# Study guide: an antibody Fv against a DUF7673 domain

Target, DUF7673 domain-containing protein from Methylococcaceae: MAAYDPADTHEEDRNQAVNEFLHRLNAFDAERQSALEAGVPALGRLAKIAGGDTGQASKVRRFLLGLYNGPRFPFVLTELRGLDKQLFEDCMSVLRLDARATIKEVHQYFTNGSDLFEKWAKLESKR

Starting binder, an antibody Fv with each chain numbered sequentially: VH: EVQLVESGGGLVKPGGSLKLSCAASGFTVSDYSMSWVRQTPEKRLEWVAMIKSKGDETYYPDSVKGRFTISRDNAKNTLYLQMSSLRSEDTAMYYCARIDWFGQFDYWGQGTLVTVSA VL: DIQMTQSPASQSASLGESVTITCLASQTILVILAWYQQKPGKSPQLLIYATSVLADGVPSRFSGSGSGTKFSFKISSLQAEDFVSYYCQQHYNEHSTFGGGTKLEIK

Folding the sequences together gives this model.
Amino acid sequence: MAAYDPADTHEEDRNQAVNEFLHRLNAFDAERQSALEAGVPALGRLAKIAGGDTGQASKVRRFLLGLYNGPRFPFVLTELRGLDKQLFEDCMSVLRLDARATIKEVHQYFTNGSDLFEKWAKLESKR
Amino acid sequence: EVQLVESGGGLVKPGGSLKLSCAASGFTVSDYSMSWVRQTPEKRLEWVAMIKSKGDETYYPDSVKGRFTISRDNAKNTLYLQMSSLRSEDTAMYYCARIDWFGQFDYWGQGTLVTVSA
Amino acid sequence: DIQMTQSPASQSASLGESVTITCLASQTILVILAWYQQKPGKSPQLLIYATSVLADGVPSRFSGSGSGTKFSFKISSLQAEDFVSYYCQQHYNEHSTFGGGTKLEIK
Repeated sequence: MAAYDPADTHEEDRNQAVNEFLHRLNAFDAERQSALEAGVPALGRLAKIAGGDTGQASKVRRFLLGLYNGPRFPFVLTELRGLDKQLFEDCMSVLRLDARATIKEVHQYFTNGSDLFEKWAKLESKR
Repeated sequence: EVQLVESGGGLVKPGGSLKLSCAASGFTVSDYSMSWVRQTPEKRLEWVAMIKSKGDETYYPDSVKGRFTISRDNAKNTLYLQMSSLRSEDTAMYYCARIDWFGQFDYWGQGTLVTVSA
Repeated sequence: DIQMTQSPASQSASLGESVTITCLASQTILVILAWYQQKPGKSPQLLIYATSVLADGVPSRFSGSGSGTKFSFKISSLQAEDFVSYYCQQHYNEHSTFGGGTKLEIK
């Protein structure tokens, strides 16, 4: 029968603490992955709308521009009240992506994203 | 309707050069990054060049870097691939492809065949 | 460069069955993954982008999922026209790479 060793008890406690820490890191990674899974497709749907010439398209452009550069393009949050339900939900998914995952700037998910967003800015300045 | 039409393929000896063209229509070409993708006889797809919408940045895999040059003429709605120092492993069907917002290739041409053989 | 390992290389199935194709990335690509269909003698056609978003006109029997390094592509209720080749593609950075392809054959 092996002799009791207090160092073995400390090793087990440290292993439990490390495992607990890794579980919390995995939960954070799961939240980030969930935000990406919903947010990137939602961003794509919003971008399709942003190219149009409707009132919904203009609101979506201003919402995305606000994420892109808030100081240049301040966004009035109450404009979200005028969005169709699906567009509203897509905006929420993009907000979660931007705020909870925060892996890239919103325009950096797009190839040529800076040019795309500046094209949208021109559309808004003409209105 | 979006259309991409490749041309300029053919038979060339190892060490030779060839220039491919891609005529684009049905969209504002200057809004898009463009790419060349090849398919080998073994049916593998390999990206070989990418050019940003303004033509100011180009990217290549190590397998073709220094030998291939992608370029574009937005006024003519045309994409080019200049190939030099060609090798037998460059034998493939070469496709012109449009890059959509997230980097996927949403439209492809029919391809032009390049055969590199002694 | 990011390596994409696609499996299986070949798969047999019957009409009406479901199949799943897997792509593994050598490092995280977040959700920046696309799936293509290629019919014999034709160029590839985009089916899915951003892991799970169907391209316009693509039937709902096609679906995609995954994130990070492991991605799946599923065809439910296989139709005769589905027995062709499929490829995944990452474009997380400027150096896009493709999986090796999967040829789907009818039993």

All structures and binding outcomes here are computed estimates, not measurements, and only experiments could confirm them.

**1.** Problem: The starting design is the first incumbent. Two VH substitutions are made together: S53->R in CDR-H2 and F102->R in CDR-H3. S53 lies only lightly against the target's N112 and D115, while F102 packs against the target's V40, L43, G44, Y109 and F110. Is predicted binding lower or higher after S53->R and F102->R?

Solution: Far lower, by prediction, so the incumbent stays. The model cannot place either arginine reliably. A likely reason is that F102 sits among mostly apolar target residues, where a charged side chain is costly. The share owed to S53->R is unknown.

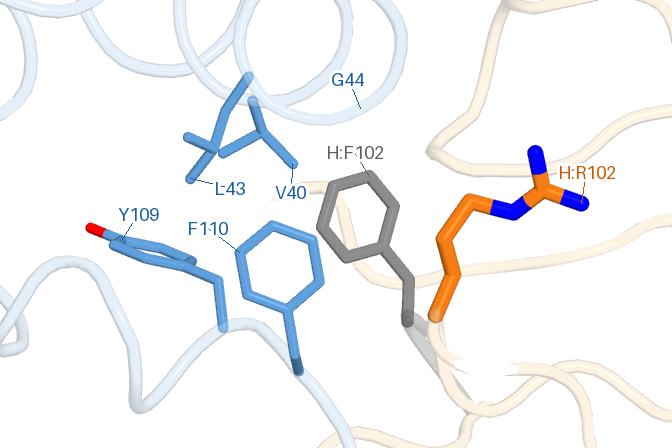
VH F102->R, with the old side chain in gray, the new one in orange and the target's V40, L43, G44, Y109 and F110 in blue. These views use one predicted model apiece and draw its polar contacts as dashes; only those that persist from model to model count as bonds in the text.

**2.** Problem: Two neighbors in CDR-H3 change: VH D100->F and VH W101->L. D100 makes only slight contact with the target's T111. W101 packs against the target's A47, K48, F110 and L116, and its backbone hydrogen-bonds with the backbone of T111. Briefly: D100->F with W101->L, and predicted binding?

Solution: Improves it, by a large predicted margin, and the pair is carried forward as the new incumbent. F100 now packs on the target's K48. L101 keeps the backbone bond to T111 and packs on G44, A47 and F110. Perhaps F100 adds apolar contact that the aspartate could not, while the smaller leucine still fills its place. The trial does not separate the two.

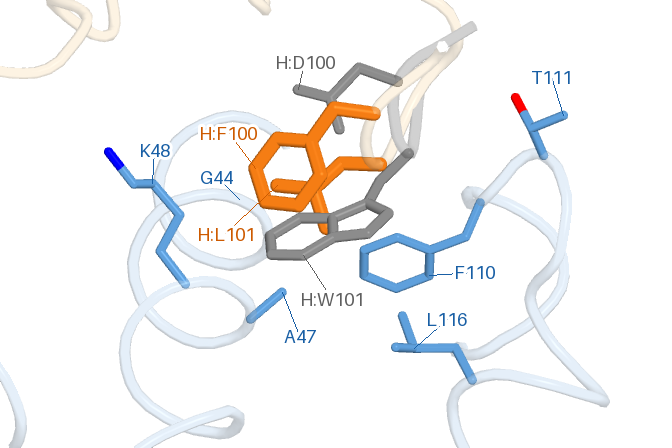
VH W101->L and D100->F, with the target's G44, A47, K48, F110, T111 and L116.

**3.** Problem: Two more CDR-H3 substitutions are tried: VH F100->G and VH G103->N. F100 packs on the target's K48, and the backbone of G103 hydrogen-bonds to T111. Does the double variant bind the target more tightly, by prediction, than the incumbent does?

Solution: No, less tightly, so the incumbent stays. G100 has only a faint contact with T111. N103 keeps the backbone bond and adds a side-chain hydrogen bond to T111, yet this does not rescue the predicted affinity. F102 also loses its contact with V40. Glycine has no side chain to replace the packing of F100, which probably contributes to the loss.

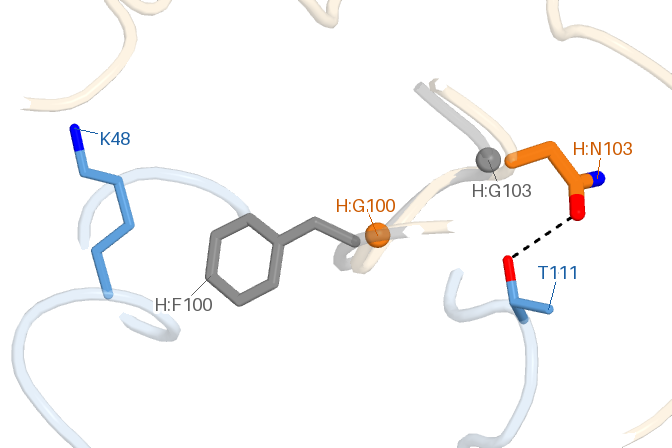
VH G103->N and F100->G, with the target's K48 and T111.

**4.** Problem: Three substitutions arrive together: VH K52->L in CDR-H2, VH G103->L in CDR-H3 and VL S52->H in CDR-L2. The side chain of K52 hydrogen-bonds to the backbone of the target's T111, the backbone of G103 also bonds to T111, and VL S52 lightly touches P41. True or false: this trio would boost the binder's predicted affinity for the target.

Solution: False; predicted affinity goes down, and steeply. The incumbent stays. None of the new residues has a dependable modelled position. Leucine cannot make the hydrogen bond that the lysine side chain made, which may be part of the trouble, but the three effects cannot be told apart.

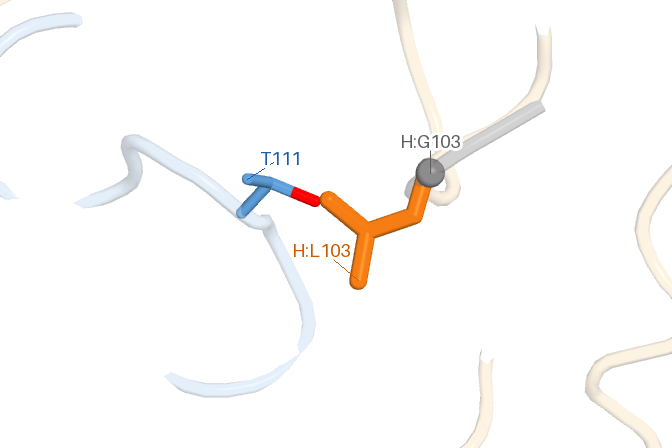
VH G103->L, laid onto the earlier design's pose, with the target's T111.

**5.** Problem: The next trial combines VH K54->N in CDR-H2, VH F102->W in CDR-H3 and VL D56->Y in CDR-L2. K54 forms a salt bridge with the target's D115, and D56 forms one with K48. F102 packs on V40, L43, G44, Y109 and F110. Is this binder, by prediction, a worse binder than the incumbent?

Solution: Yes, it is predicted to bind much worse, and the incumbent stays. The model gives no trustworthy placement for the new side chains. Asparagine and tyrosine are both uncharged, so neither can replace the salt bridge it removes; that is a plausible cost, though the larger tryptophan may matter as much.

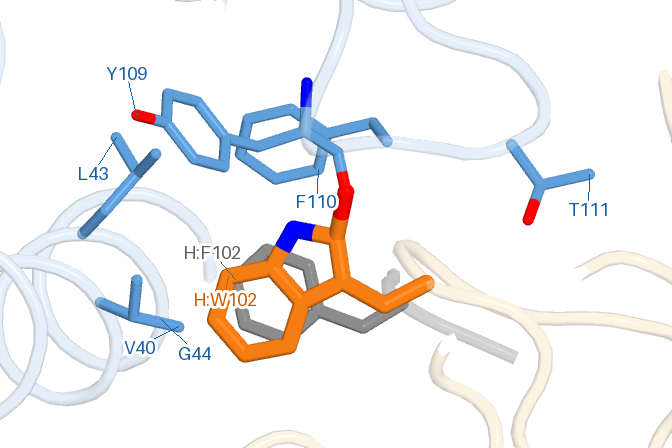
VH F102->W, with the target's V40, L43, G44, Y109, F110 and T111.

**6.** Problem: One residue changes in each chain: VH S33->H in CDR-H1 and VL V31->P in CDR-L1. S33 hydrogen-bonds to the target's N112, and V31 packs on E37 and V40. Is predicted binding lower or higher after S33->H and V31->P?

Solution: Higher, by prediction, and both substitutions join the incumbent. The side chain of H33 hydrogen-bonds to the backbone of T111 and packs on T111 and N112, while P31 packs on L36 and V40. Elsewhere some contacts appear and others vanish, including the G103 backbone bond to T111. Histidine is larger than serine and can both pack and hydrogen-bond, which may help; the contribution of P31 is not isolated.

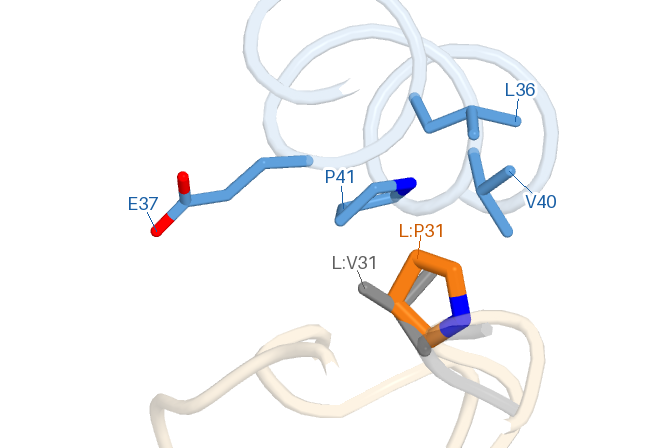
VL V31->P, with the target's L36, E37, V40 and P41.

**7.** Problem: Now VH D31->G in CDR-H1 is paired with VL I32->P in CDR-L1. In the incumbent, D31 lies loosely near the target's N112 and K119, and I32 grazes V40 and Y109. Briefly: D31->G with I32->P, and predicted binding?

Solution: Impairs it, severely by prediction, so the incumbent stays. G31 retains only a light touch on N112, and P32 has no lasting contact. H33 loses its bond to the backbone of T111, F102 its contact with L43, and VL L30 its contact with Y109. Removing a negative charge near K119 could hurt, but the wider losses suggest a more general disturbance.

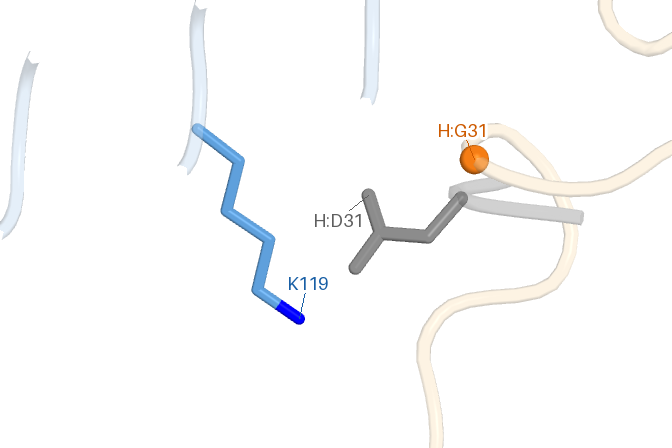
VH D31->G, with the target's K119.

**8.** Problem: VH L101->R in CDR-H3 is tried with VL V53->F in CDR-L2. L101 packs on the target's A47 and F110 and hydrogen-bonds with T111 through its backbone. V53 packs on P41 and R45. Does the double variant bind the target more tightly, by prediction, than the incumbent does?

Solution: No, far less tightly, and the incumbent stays. Neither new side chain can be positioned with confidence. Arginine puts a charge where leucine had apolar neighbors, a likely penalty; whether the bulkier F53 adds to it remains open.

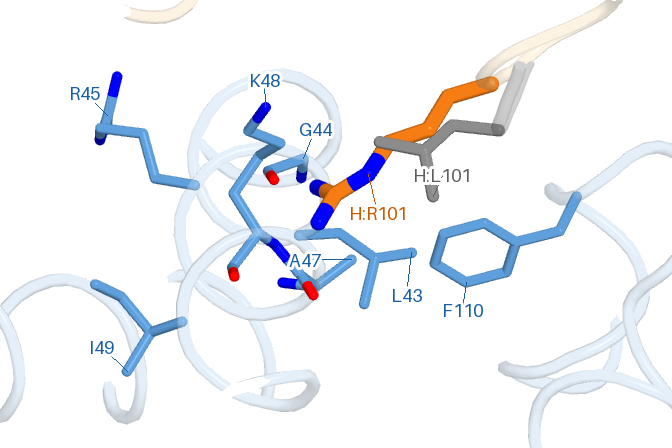
VH L101->R, laid onto the earlier design's pose, with the target's L43, G44, R45, A47, K48, I49 and F110.

**9.** Problem: Three positions without lasting target contact change at once: VH Q104->E in CDR-H3, VL T51->A in CDR-L2 and VL Y92->S in CDR-L3. True or false: this trio would boost the binder's predicted affinity for the target.

Solution: True, predicted affinity goes up, and all three substitutions enter the incumbent. Yet E104, A51 and S92 make no lasting contact either, and VL Y49 even loses its packing on G44. The contacts do not explain the gain, nor show which substitution matters.

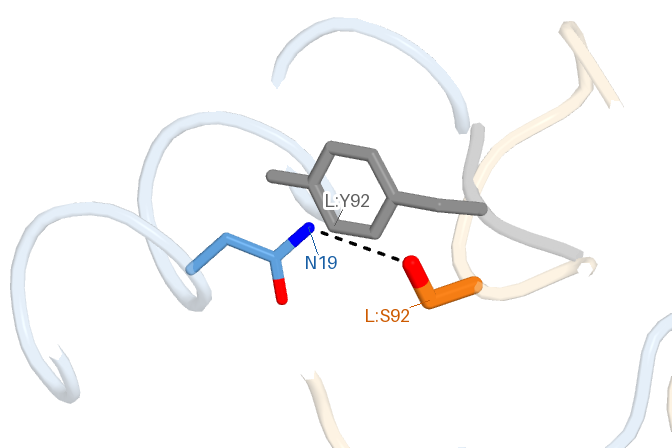
VL Y92->S, with the old binder laid onto the new pose and the target's N19.

**10.** Problem: VH L101->V in CDR-H3 is joined by VL I29->V in CDR-L1 and VL E94->K in CDR-L3. L101 packs on the target's G44, A47 and F110 and shares a backbone-to-backbone bond with T111. I29 and E94 have no lasting target contact. Is this binder, by prediction, a worse binder than the incumbent?

Solution: Yes, it is predicted to bind worse, so the incumbent stays. V101 keeps the backbone bond but packs only on F110. Valine is smaller than leucine and probably fills the space less well. New contacts by H33, I99 and VL Y49 do not make up the difference, and F100 loses K48.

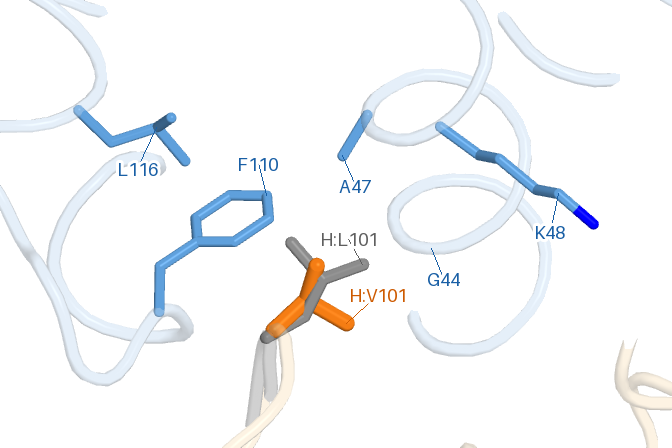
VH L101->V, with the target's G44, A47, K48, F110 and L116.

**11.** Problem: VH F102->I in CDR-H3 is paired with VL L30->P in CDR-L1. F102 packs on the target's G44, Y109 and F110, and L30 on K104 and Y109. Is predicted binding lower or higher after F102->I and L30->P?

Solution: Far lower, by prediction, and the incumbent stays. I102 packs only on F110, and P30 has no lasting contact. Both substitutions shrink an apolar side chain, and the contact with Y109 disappears from both positions, which plausibly explains much of the drop.

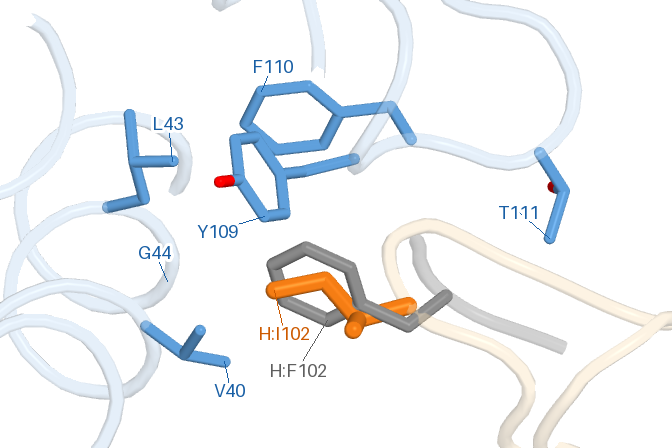
VH F102->I, with the target's V40, L43, G44, Y109, F110 and T111.

**12.** Problem: VH G103->V in CDR-H3 comes with VL S92->G in CDR-L3. G103 touches the target's T111 only slightly, and S92 has no lasting contact. Briefly: G103->V with S92->G, and predicted binding?

Solution: Impairs it, by prediction, so the incumbent stays. V103 still only grazes T111, and G92 touches nothing lastingly. I99 gains T111 and F102 gains V40, while F100 loses K48. The contacts give no clear cause; the added bulk at position 103 may be unwelcome.

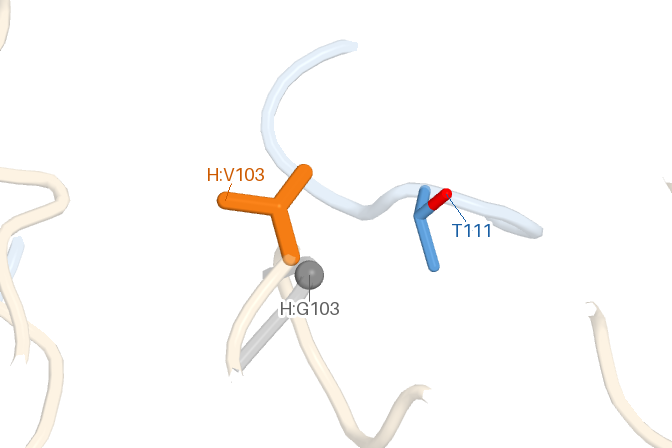
VH G103->V, with the target's T111.

**13.** Problem: Two VL substitutions are made: D56->P in CDR-L2 and S92->N in CDR-L3. D56 forms a salt bridge with the target's K48, and S92 has no lasting contact. Does the double variant bind the target more tightly, by prediction, than the incumbent does?

Solution: No, about as tightly, and the incumbent stays. P56 merely brushes K48, and N92 contacts nothing lastingly. The backbone of VL L54 now hydrogen-bonds to K48, and Y49 packs on G44, although F100 loses K48. These new contacts may offset the lost salt bridge.

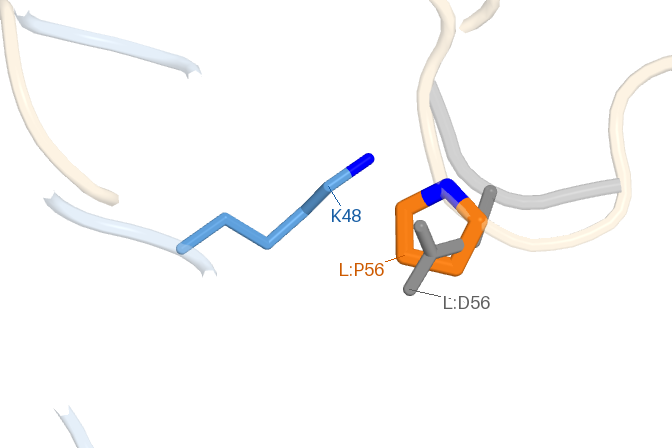
VL D56->P, with the target's K48.

**14.** Problem: VH K52->N in CDR-H2 is combined with VL P31->V in CDR-L1, which restores the starting residue there. K52 has no lasting contact in the incumbent, and P31 packs on the target's L36 and V40. True or false: this pair would boost the binder's predicted affinity for the target.

Solution: False; predicted affinity goes down, and the incumbent stays. V31 packs on E37, V40 and P41, but VL L30 loses K104 and Y109, and F100 loses K48. The loss of L30's packing is a plausible cause, though K52->N may also contribute.

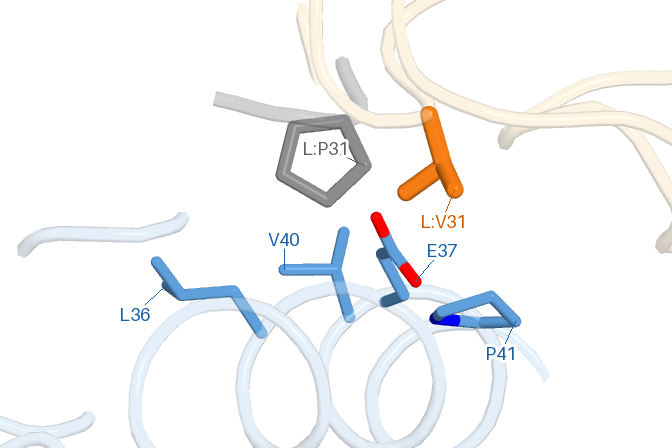
VL P31->V, with the target's L36, E37, V40 and P41.

The overall best is therefore the incumbent from trial 9, predicted to bind far better than the starting design. It carries VH S33->H, D100->F, W101->L and Q104->E, with VL V31->P, T51->A and Y92->S.

Final design: VH: EVQLVESGGGLVKPGGSLKLSCAASGFTVSDYHMSWVRQTPEKRLEWVAMIKSKGDETYYPDSVKGRFTISRDNAKNTLYLQMSSLRSEDTAMYYCARIFLFGEFDYWGQGTLVTVSA VL: DIQMTQSPASQSASLGESVTITCLASQTILPILAWYQQKPGKSPQLLIYAASVLADGVPSRFSGSGSGTKFSFKISSLQAEDFVSYYCQQHSNEHSTFGGGTKLEIK

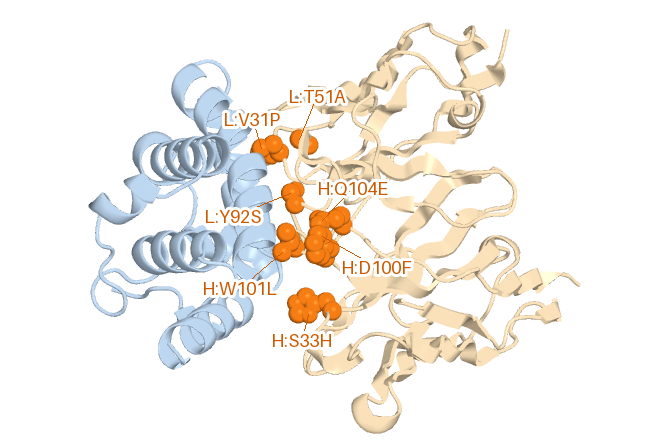
The whole final complex, with the target in pale blue, the binder in pale orange and the side chains that differ from the start as orange spheres.

**What this target wants from a binder**

The predictions favor an apolar CDR-H3 set against the target's G44, A47, Y109 and F110. At VH 102, phenylalanine is the safest choice: arginine, tryptophan and isoleucine all accompany large predicted losses, though always with partner substitutions. At VH 101, leucine does best among the residues tried; valine seems too small and arginine unsuitable. Phenylalanine at VH 100 looks useful beside K48, but losing that contact is not always costly. Glycine at VH 103 is best left alone, since asparagine, leucine and valine all appear in weaker variants.

Around this core, the predictions favor histidine at VH 33, facing T111 and N112, and proline at VL 31, facing L36 and V40. Restoring valine at VL 31 coincides with a loss, which supports the proline without proving its worth. An apolar leucine at VL 30 also appears valuable against K104 and Y109.

Charge is a subtler matter. Keeping VH D31 near K119 and VH K54 opposite D115 seems prudent, but neither is tested alone. The salt bridge from VL D56 to K48 appears replaceable, at least by proline. Above all, the predictions advise against placing arginine in the apolar center of CDR-H3.